# Designing a minibinder against pig Nectin-1

The target is the Ig-like V-type domain of Nectin-1 from Sus scrofa.

Target sequence: QVVQVNDSMYGFIGTDVVLHCSFANPLPGVKITQVTWQKATNGSKQNVAIYNPAMGVSVLAPYRERVEFLRPSFTDGTIRLSRLELEDEGVYICEFATFPAGNRESQLNLT

Starting binder: SKEEKFRKRVIRMSKGEKPEVEDFKEMVEETKEILEEIKKEEYSKQAKKQAVRIAMGSNRELAEKIKEVDDKELKKILKNIEKELKETKKELN

Here is the predicted structure of the unmutated complex.
Amino acid sequence: QVVQVNDSMYGFIGTDVVLHCSFANPLPGVKITQVTWQKATNGSKQNVAIYNPAMGVSVLAPYRERVEFLRPSFTDGTIRLSRLELEDEGVYICEFATFPAGNRESQLNLT
Amino acid sequence: SKEEKFRKRVIRMSKGEKPEVEDFKEMVEETKEILEEIKKEEYSKQAKKQAVRIAMGSNRELAEKIKEVDDKELKKILKNIEKELKETKKELN
């Protein structure tokens, strides 16, 4: 069971970028309960967007209107980040929370 | 399908559409299923603790969203689920 993301992404200010994230080869009986995107900043993490079956979608304020899930599913957390800003540069983390197996995550750099 | 309904619901909510009663029924059912799965003896205490934490956060968000819907029965169901989640959390500590 693996979270698959792009290795590294390059984007230009004012353009859009797609941050791919998918959960590969889920085992039978394992449920995906939540998908979370976070951005790592100076040793801390900031939530970008969260979705799960029980609450729907939550996109946090700095990213509101600029982040959308392209093909949301239990195994696909791919987002589009629109109108890139210089402050968007950094490490992004895609995490799938699963039960009973626990969380799986992977990260990519946006430069 | 269940996955297709979930996908459509997420897309609509991402565009700013407010959930309808049918959406809340589906979301409440998902939470009930998770709670029932957590209660099974075959899972580790740590896995159950994580799932309860996620479920409690989700239920809190759902309770806020449902305030805009005039459905007292669903609101009661969410309150009962909140109570069960808190009890389950205590039992795991």
């Amino acid at each position: 069971q693996v979270v698959q993301v792009n290795d590294s992404m390059y984007g230009f200010i004012g353009t859009d970028v797609v941050l791919h994230c998918s959960f590969a080869n889920p085992l039978p009986g394992v449920k995906i309960t939540q998908v979370t995107w976070q951005k790592a900043t100076n040793g801390s993490k900031q939530n970008v967007a969260i979705y799960n079956p029980a609450m729907g979608v939550s996109v946090l304020a700095p990213y509101r209107e600029r982040v959308e899930f392209l093909r949301p599913s239990f195994t696909d957390g791919t987002i589009r980040l629109s109108r890139l800003e210089l402050e968007d540069e950094g490490v992004y983390i895609c995490e799938f929370a699963t039960f009973p197996a626990g969380n799986r995550e992977s990260q990519l750099n946006l430069t | 399908s269940k996955e297709e309904k979930f996908r459509k619901r997420v897309i609509r909510m991402s565009k700013g559409e407010k959930p309808e009663v049918e959406d809340f029924k589906e979301m409440v059912e998902e939470t009930k299923e998770i709670l029932e799965e957590i209660k099974k003896e075959e899972y580790s205490k740590q896995a159950k603790k994580q799932a309860v934490r996620i479920a409690m956060g989700s239920n809190r968000e759902l309770a806020e969203k449902i305030k805009e819907v005039d459905d007292k029965e669903l609101k009661k169901i969410l309150k009962n689920i909140e109570k069960e989640l808190k009890e389950t959390k205590k039992e795991l500590n």

Every structure and outcome here is a model's prediction, and none has been measured.

## Helix 1 and its partner substitutions

Problem: Binder Val10, in helix 1, touches target Tyr51, Val57 and Pro72, while Gln50, in helix 3, hydrogen-bonds to target Asn103. What do Val10 to Ile and Gln50 to His do?

Solution: The pair is predicted to be harmless but no improvement, so the starting design remains the current lead. Ile10 adds target Gly56 and His50 keeps the hydrogen bond, suggesting both are conservative replacements.

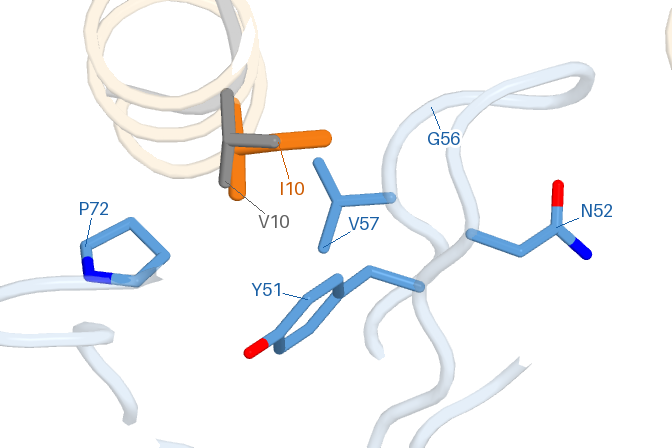
Val10 to Ile near target Tyr51, Val57 and Pro72, with the old side chain gray, the new one orange and the target's residues blue. Each close-up shows one of several predicted models, with close polar atoms joined by dashes; some don't hold up in repeat predictions, and the text doesn't count them.

Problem: Binder Arg7 lies against target Pro72, and Lys48, in helix 3, grazes target Phe99. What follows from Arg7 to Val with Lys48 to Val?

Solution: The modelled interaction gets weaker, and the binder cannot be placed reliably. Valine's short reach or poor helix-forming tendency could matter at either position.

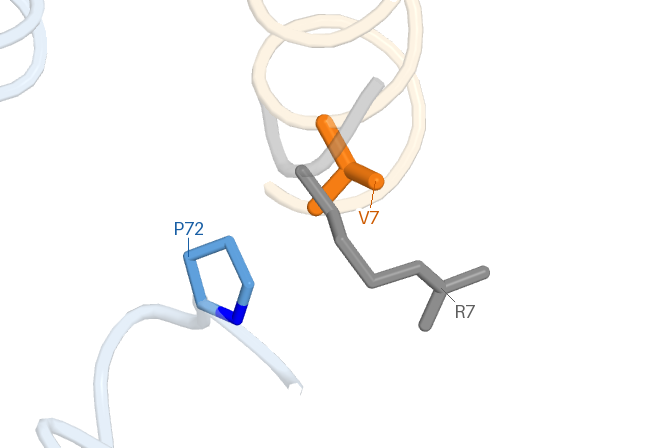
Arg7 to Val near target Pro72, overlaid on the earlier pose.

Problem: Binder Arg9 hydrogen-bonds to the backbone of target Pro53, while Ile34, in helix 2, has no lasting target contact. How about Arg9 to Ile with Ile34 to Thr?

Solution: This is expected to reduce affinity. The pose is uncertain, so contacts offer no explanation.

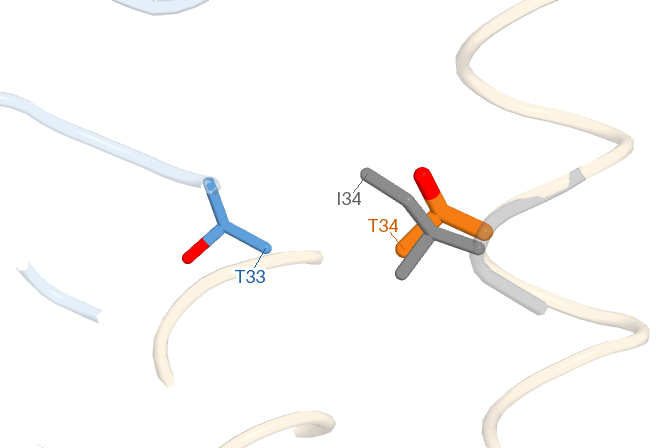
Ile34 to Thr near target Thr33, overlaid on the earlier pose.

Problem: Binder Val10 still meets target Tyr51, Val57 and Pro72, and Glu37, in helix 2, rests on target Phe99. What happens with Val10 to Ala and Glu37 to Met?

Solution: The modelled interaction gets stronger, and both substitutions enter the current lead. Ala10 keeps only Pro72, and Met37 stays on Phe99, plausibly suiting the ring better than an acid does. Binder Glu30 and Glu33 gain salt bridges to target Lys31, though binder Lys2 also nears that positive charge. Neither substitution can claim the gain alone.

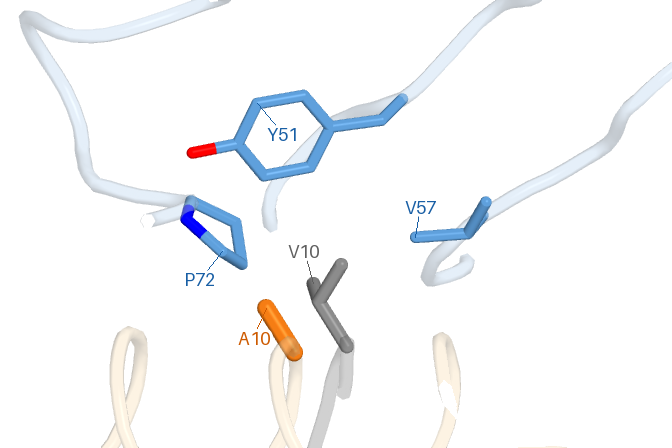
Val10 to Ala near target Tyr51, Val57 and Pro72.

## Around the target's Met55 and Val57

Problem: Binder Glu61, in helix 3, touches target Met55. Does Glu61 to Ser matter?

Solution: Predicted affinity is about unchanged, and the current lead stays. Ser61 still touches Met55, so the charge seems dispensable.

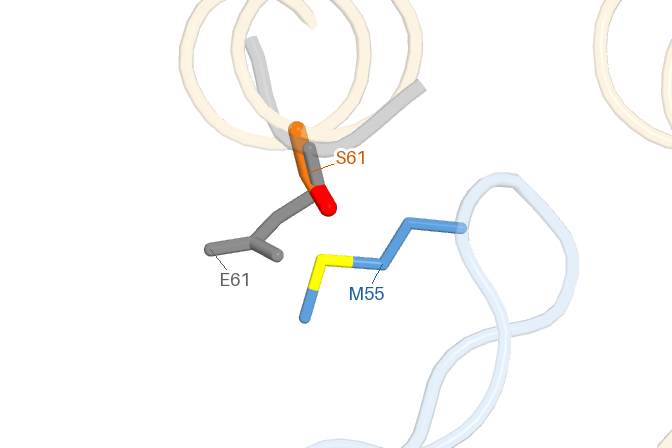
Glu61 to Ser beside target Met55.

Problem: Binder Lys2, in helix 1, sits near the like charge of target Lys31, and Leu62, in helix 3, contacts target Met55. What comes of Lys2 to Asp with Leu62 to Met?

Solution: The pair is predicted to be harmful. Reversing the charge might look attractive, but no dependable pose emerges, and the cause remains open.

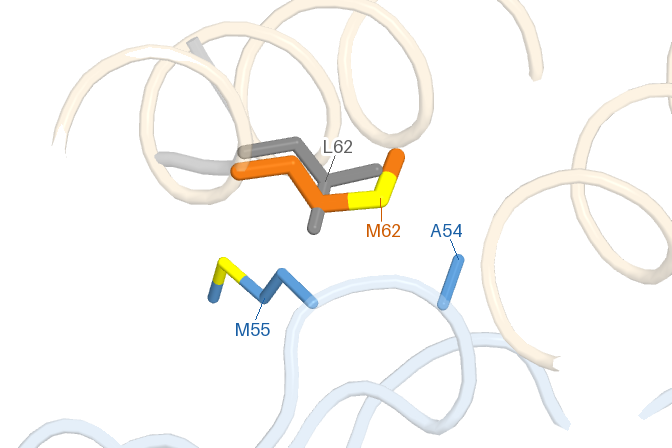
Leu62 to Met near target Ala54 and Met55.

Problem: Binder Ser14, in helix 1, only brushes target Val57 and Phe69, while Glu61 touches Met55. What if Ser14 to Gln accompanies Glu61 to Ser?

Solution: This is expected to enhance affinity, and both are carried forward. Gln14 reaches target Val57, Glu68 and Phe69 and hydrogen-bonds to the Phe69 backbone, while Ser61 stays on Met55. Since Ser61 alone made little difference, glutamine's longer polar reach probably supplies the gain.

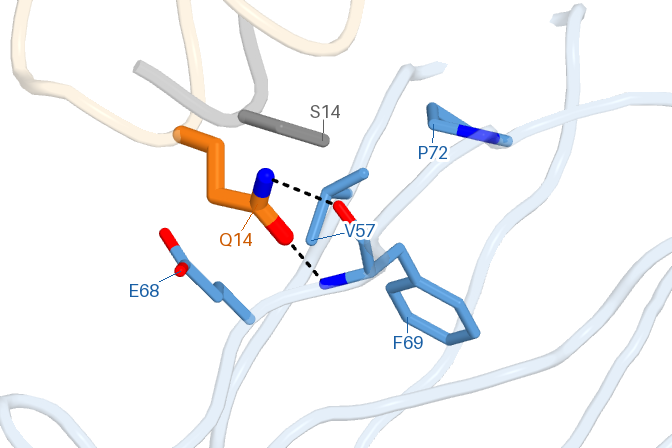
Ser14 to Gln near target Val57, Glu68 and Phe69.

## Around the target's Phe74, Lys31 and Phe99

Problem: Binder Glu3, in helix 1, contacts target Ser73, and Ile38, in helix 2, contacts target Phe99. How do Glu3 to Asp and Ile38 to Ala fare?

Solution: Together they weaken the modelled interaction. Asp3 touches target Phe74 and hydrogen-bonds to its backbone, but Ala38 loses Phe99. Less nonpolar cover for that ring may be the cost, though this round cannot separate the two.

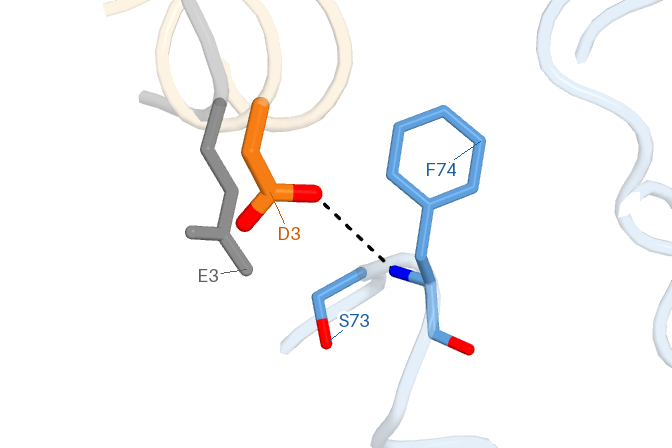
Glu3 to Asp near target Ser73 and Phe74.

Problem: Binder Ala10 now touches target Tyr51 and Pro72. Glu30, in helix 2, forms a salt bridge with target Lys31 and touches Pro53 and Ala54. What about Ala10 to Val with Glu30 to Thr?

Solution: Affinity is expected to fall. Val10 trades Tyr51 for Val57. Thr30 keeps Pro53 and Ala54 but has no charge to offer Lys31, and binder Glu33 loses its bridge too. The lost charge pairing is a plausible cause, although Val10 may contribute.

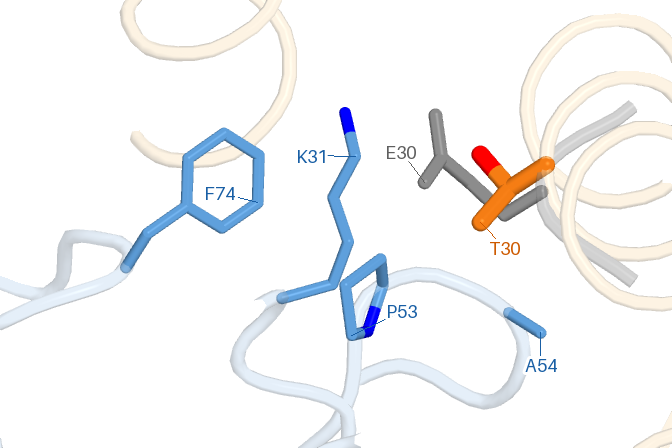
Glu30 to Thr near target Lys31, Pro53 and Ala54.

Problem: Binder Tyr43, in a loop, and Ala47, in helix 3, both lie against target Phe99 and Pro100. What results from Tyr43 to Phe with Ala47 to Val?

Solution: The prediction is that they are harmful, and the binder's placement becomes uncertain. The missing hydroxyl or the added branching could matter, but there are no reliable contacts to judge by.

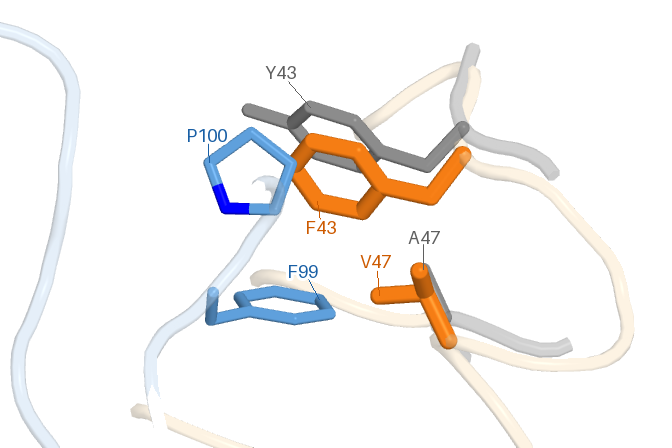
Tyr43 to Phe and Ala47 to Val near target Phe99 and Pro100.

Problem: Binder Arg9 bonds to the backbone of target Pro53, and Ile34 now touches target Lys31. What do Arg9 to Ile and Ile34 to Leu bring?

Solution: They are predicted to be helpful and join the current lead. Ile9 has no consistent target contact, while Leu34 spans target Lys31, Thr33 and Phe99. Leucine's shape probably fills this patch better. Ile9 also appeared in the weaker Thr34 variant, which points toward position 34, although the background differed.

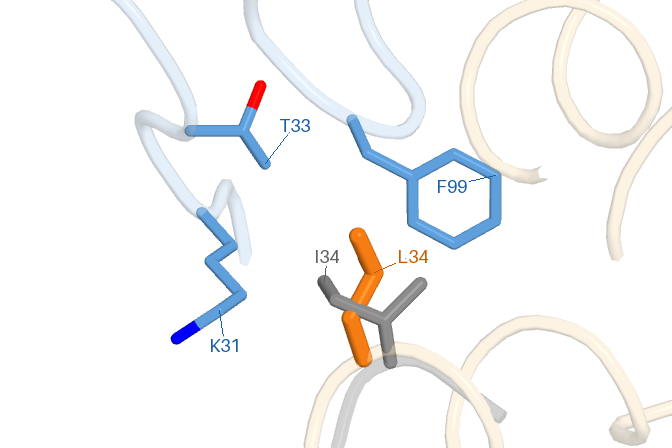
Ile34 to Leu near target Lys31, Thr33 and Phe99.

## Facing the target's strands

Problem: Binder Gln14 contacts target Val57, Glu68 and Phe69, bonding to the Phe69 backbone. What does Gln14 to Tyr do?

Solution: The modelled interaction gets much weaker. Tyr14 touches target Val57 and Val59 and bonds to the Val67 backbone instead. Binder Arg7, Ala10 and Met13 each lose a contact, suggesting the ring displaces helix 1.

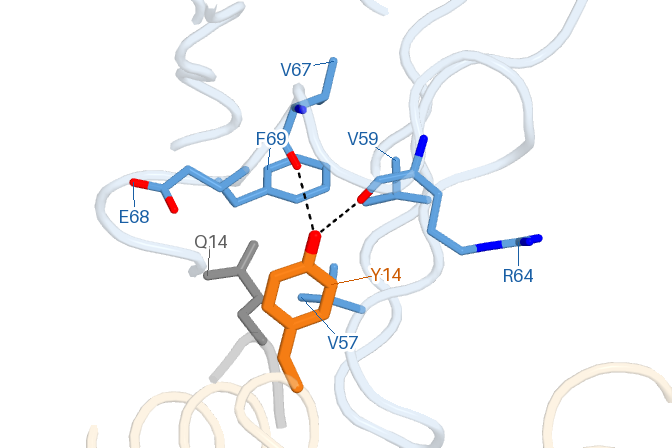
Gln14 to Tyr near target Val57, Val59, Val67 and Phe69.

Problem: Binder Ala51, in helix 3, sits against target Phe99. How does Ala51 to Tyr fare?

Solution: It is expected to reduce affinity sharply. Tyr51 of the binder keeps Phe99 and adds target Thr33, but the Glu33 salt bridge and some helix 1 contacts disappear. The bulk probably shifts the whole binder.

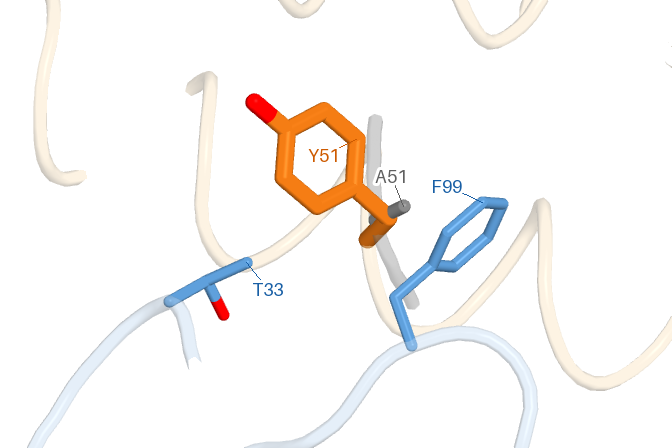
Binder Ala51 to Tyr near target Thr33 and Phe99.

## The acids of helices 1 and 2

Problem: Binder Glu3 now touches target Ser73 and Phe74, hydrogen-bonding to Ser73 and the Phe74 backbone. What is the effect of Glu3 to Trp?

Solution: The substitution is predicted to be harmful. Trp3 touches only Phe74 and makes neither bond, so this loop seems to prefer a hydrogen-bond acceptor to a large ring.

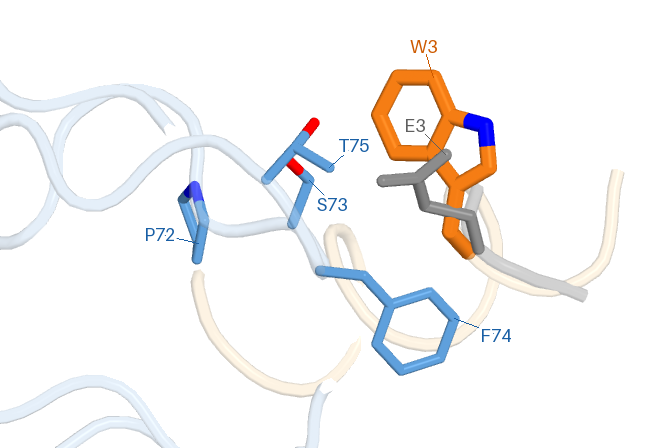
Glu3 to Trp near target Ser73 and Phe74.

Problem: Binder Glu30 pairs with target Lys31 and touches Ala54. What happens with Glu30 to Asp?

Solution: The modelled interaction weakens. Asp30 keeps the salt bridge but loses Ala54, so length appears to matter alongside charge.

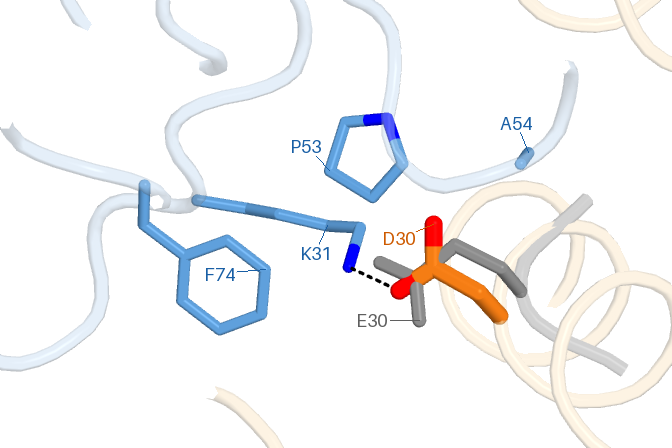
Glu30 to Asp near target Lys31 and Ala54.

Problem: Binder Glu3 still bonds to target Ser73 and the Phe74 backbone. What does Glu3 to Asp do by itself?

Solution: It is expected to enhance affinity and is kept. Asp3 touches both residues and retains only the backbone bond, while binder Ile54 regains target Gln34. These contacts do not clearly explain the gain. The result does suggest that Ala38 caused the earlier pair's decline, though the background has changed.

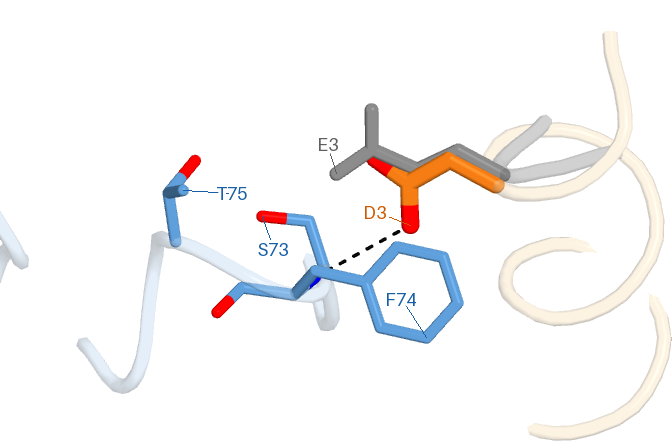
Glu3 to Asp near target Ser73 and Phe74.

## What the target wants

The best design carries Asp3, Ile9, Ala10, Gln14, Leu34, Met37 and Ser61. Its interface is confidently modelled, and its predicted binding is far stronger than at the start.

Final binder: SKDEKFRKIAIRMQKGEKPEVEDFKEMVEETKELLEMIKKEEYSKQAKKQAVRIAMGSNRSLAEKIKEVDDKELKKILKNIEKELKETKKELN

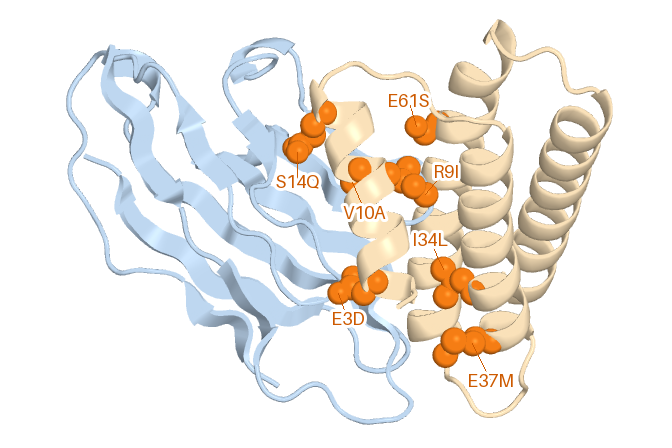
The final complex, with the target pale blue, the binder pale orange and side chains that differ from the start as orange spheres.

The predictions favor nonpolar cover for target Phe99 from binder Leu34, Met37 and Ile38, with Tyr43, Ala47 and a small Ala51 alongside. Target Lys31 is best met by acids: Glu33 and the full length of Glu30. On helix 1, they favor a short acid at position 3 for the target's Phe74 backbone and glutamine at 14 for its Phe69 backbone, with Arg7 and Ala10 against target Pro72. Binder position 61, beside target Met55, accepts serine or glutamate.

They disfavor large rings at binder positions 3, 14 and 51, a shorter side chain at 30 and, less certainly, threonine at 34 or alanine at 38. A new local contact seems of little use when it unsettles the rest of the interface.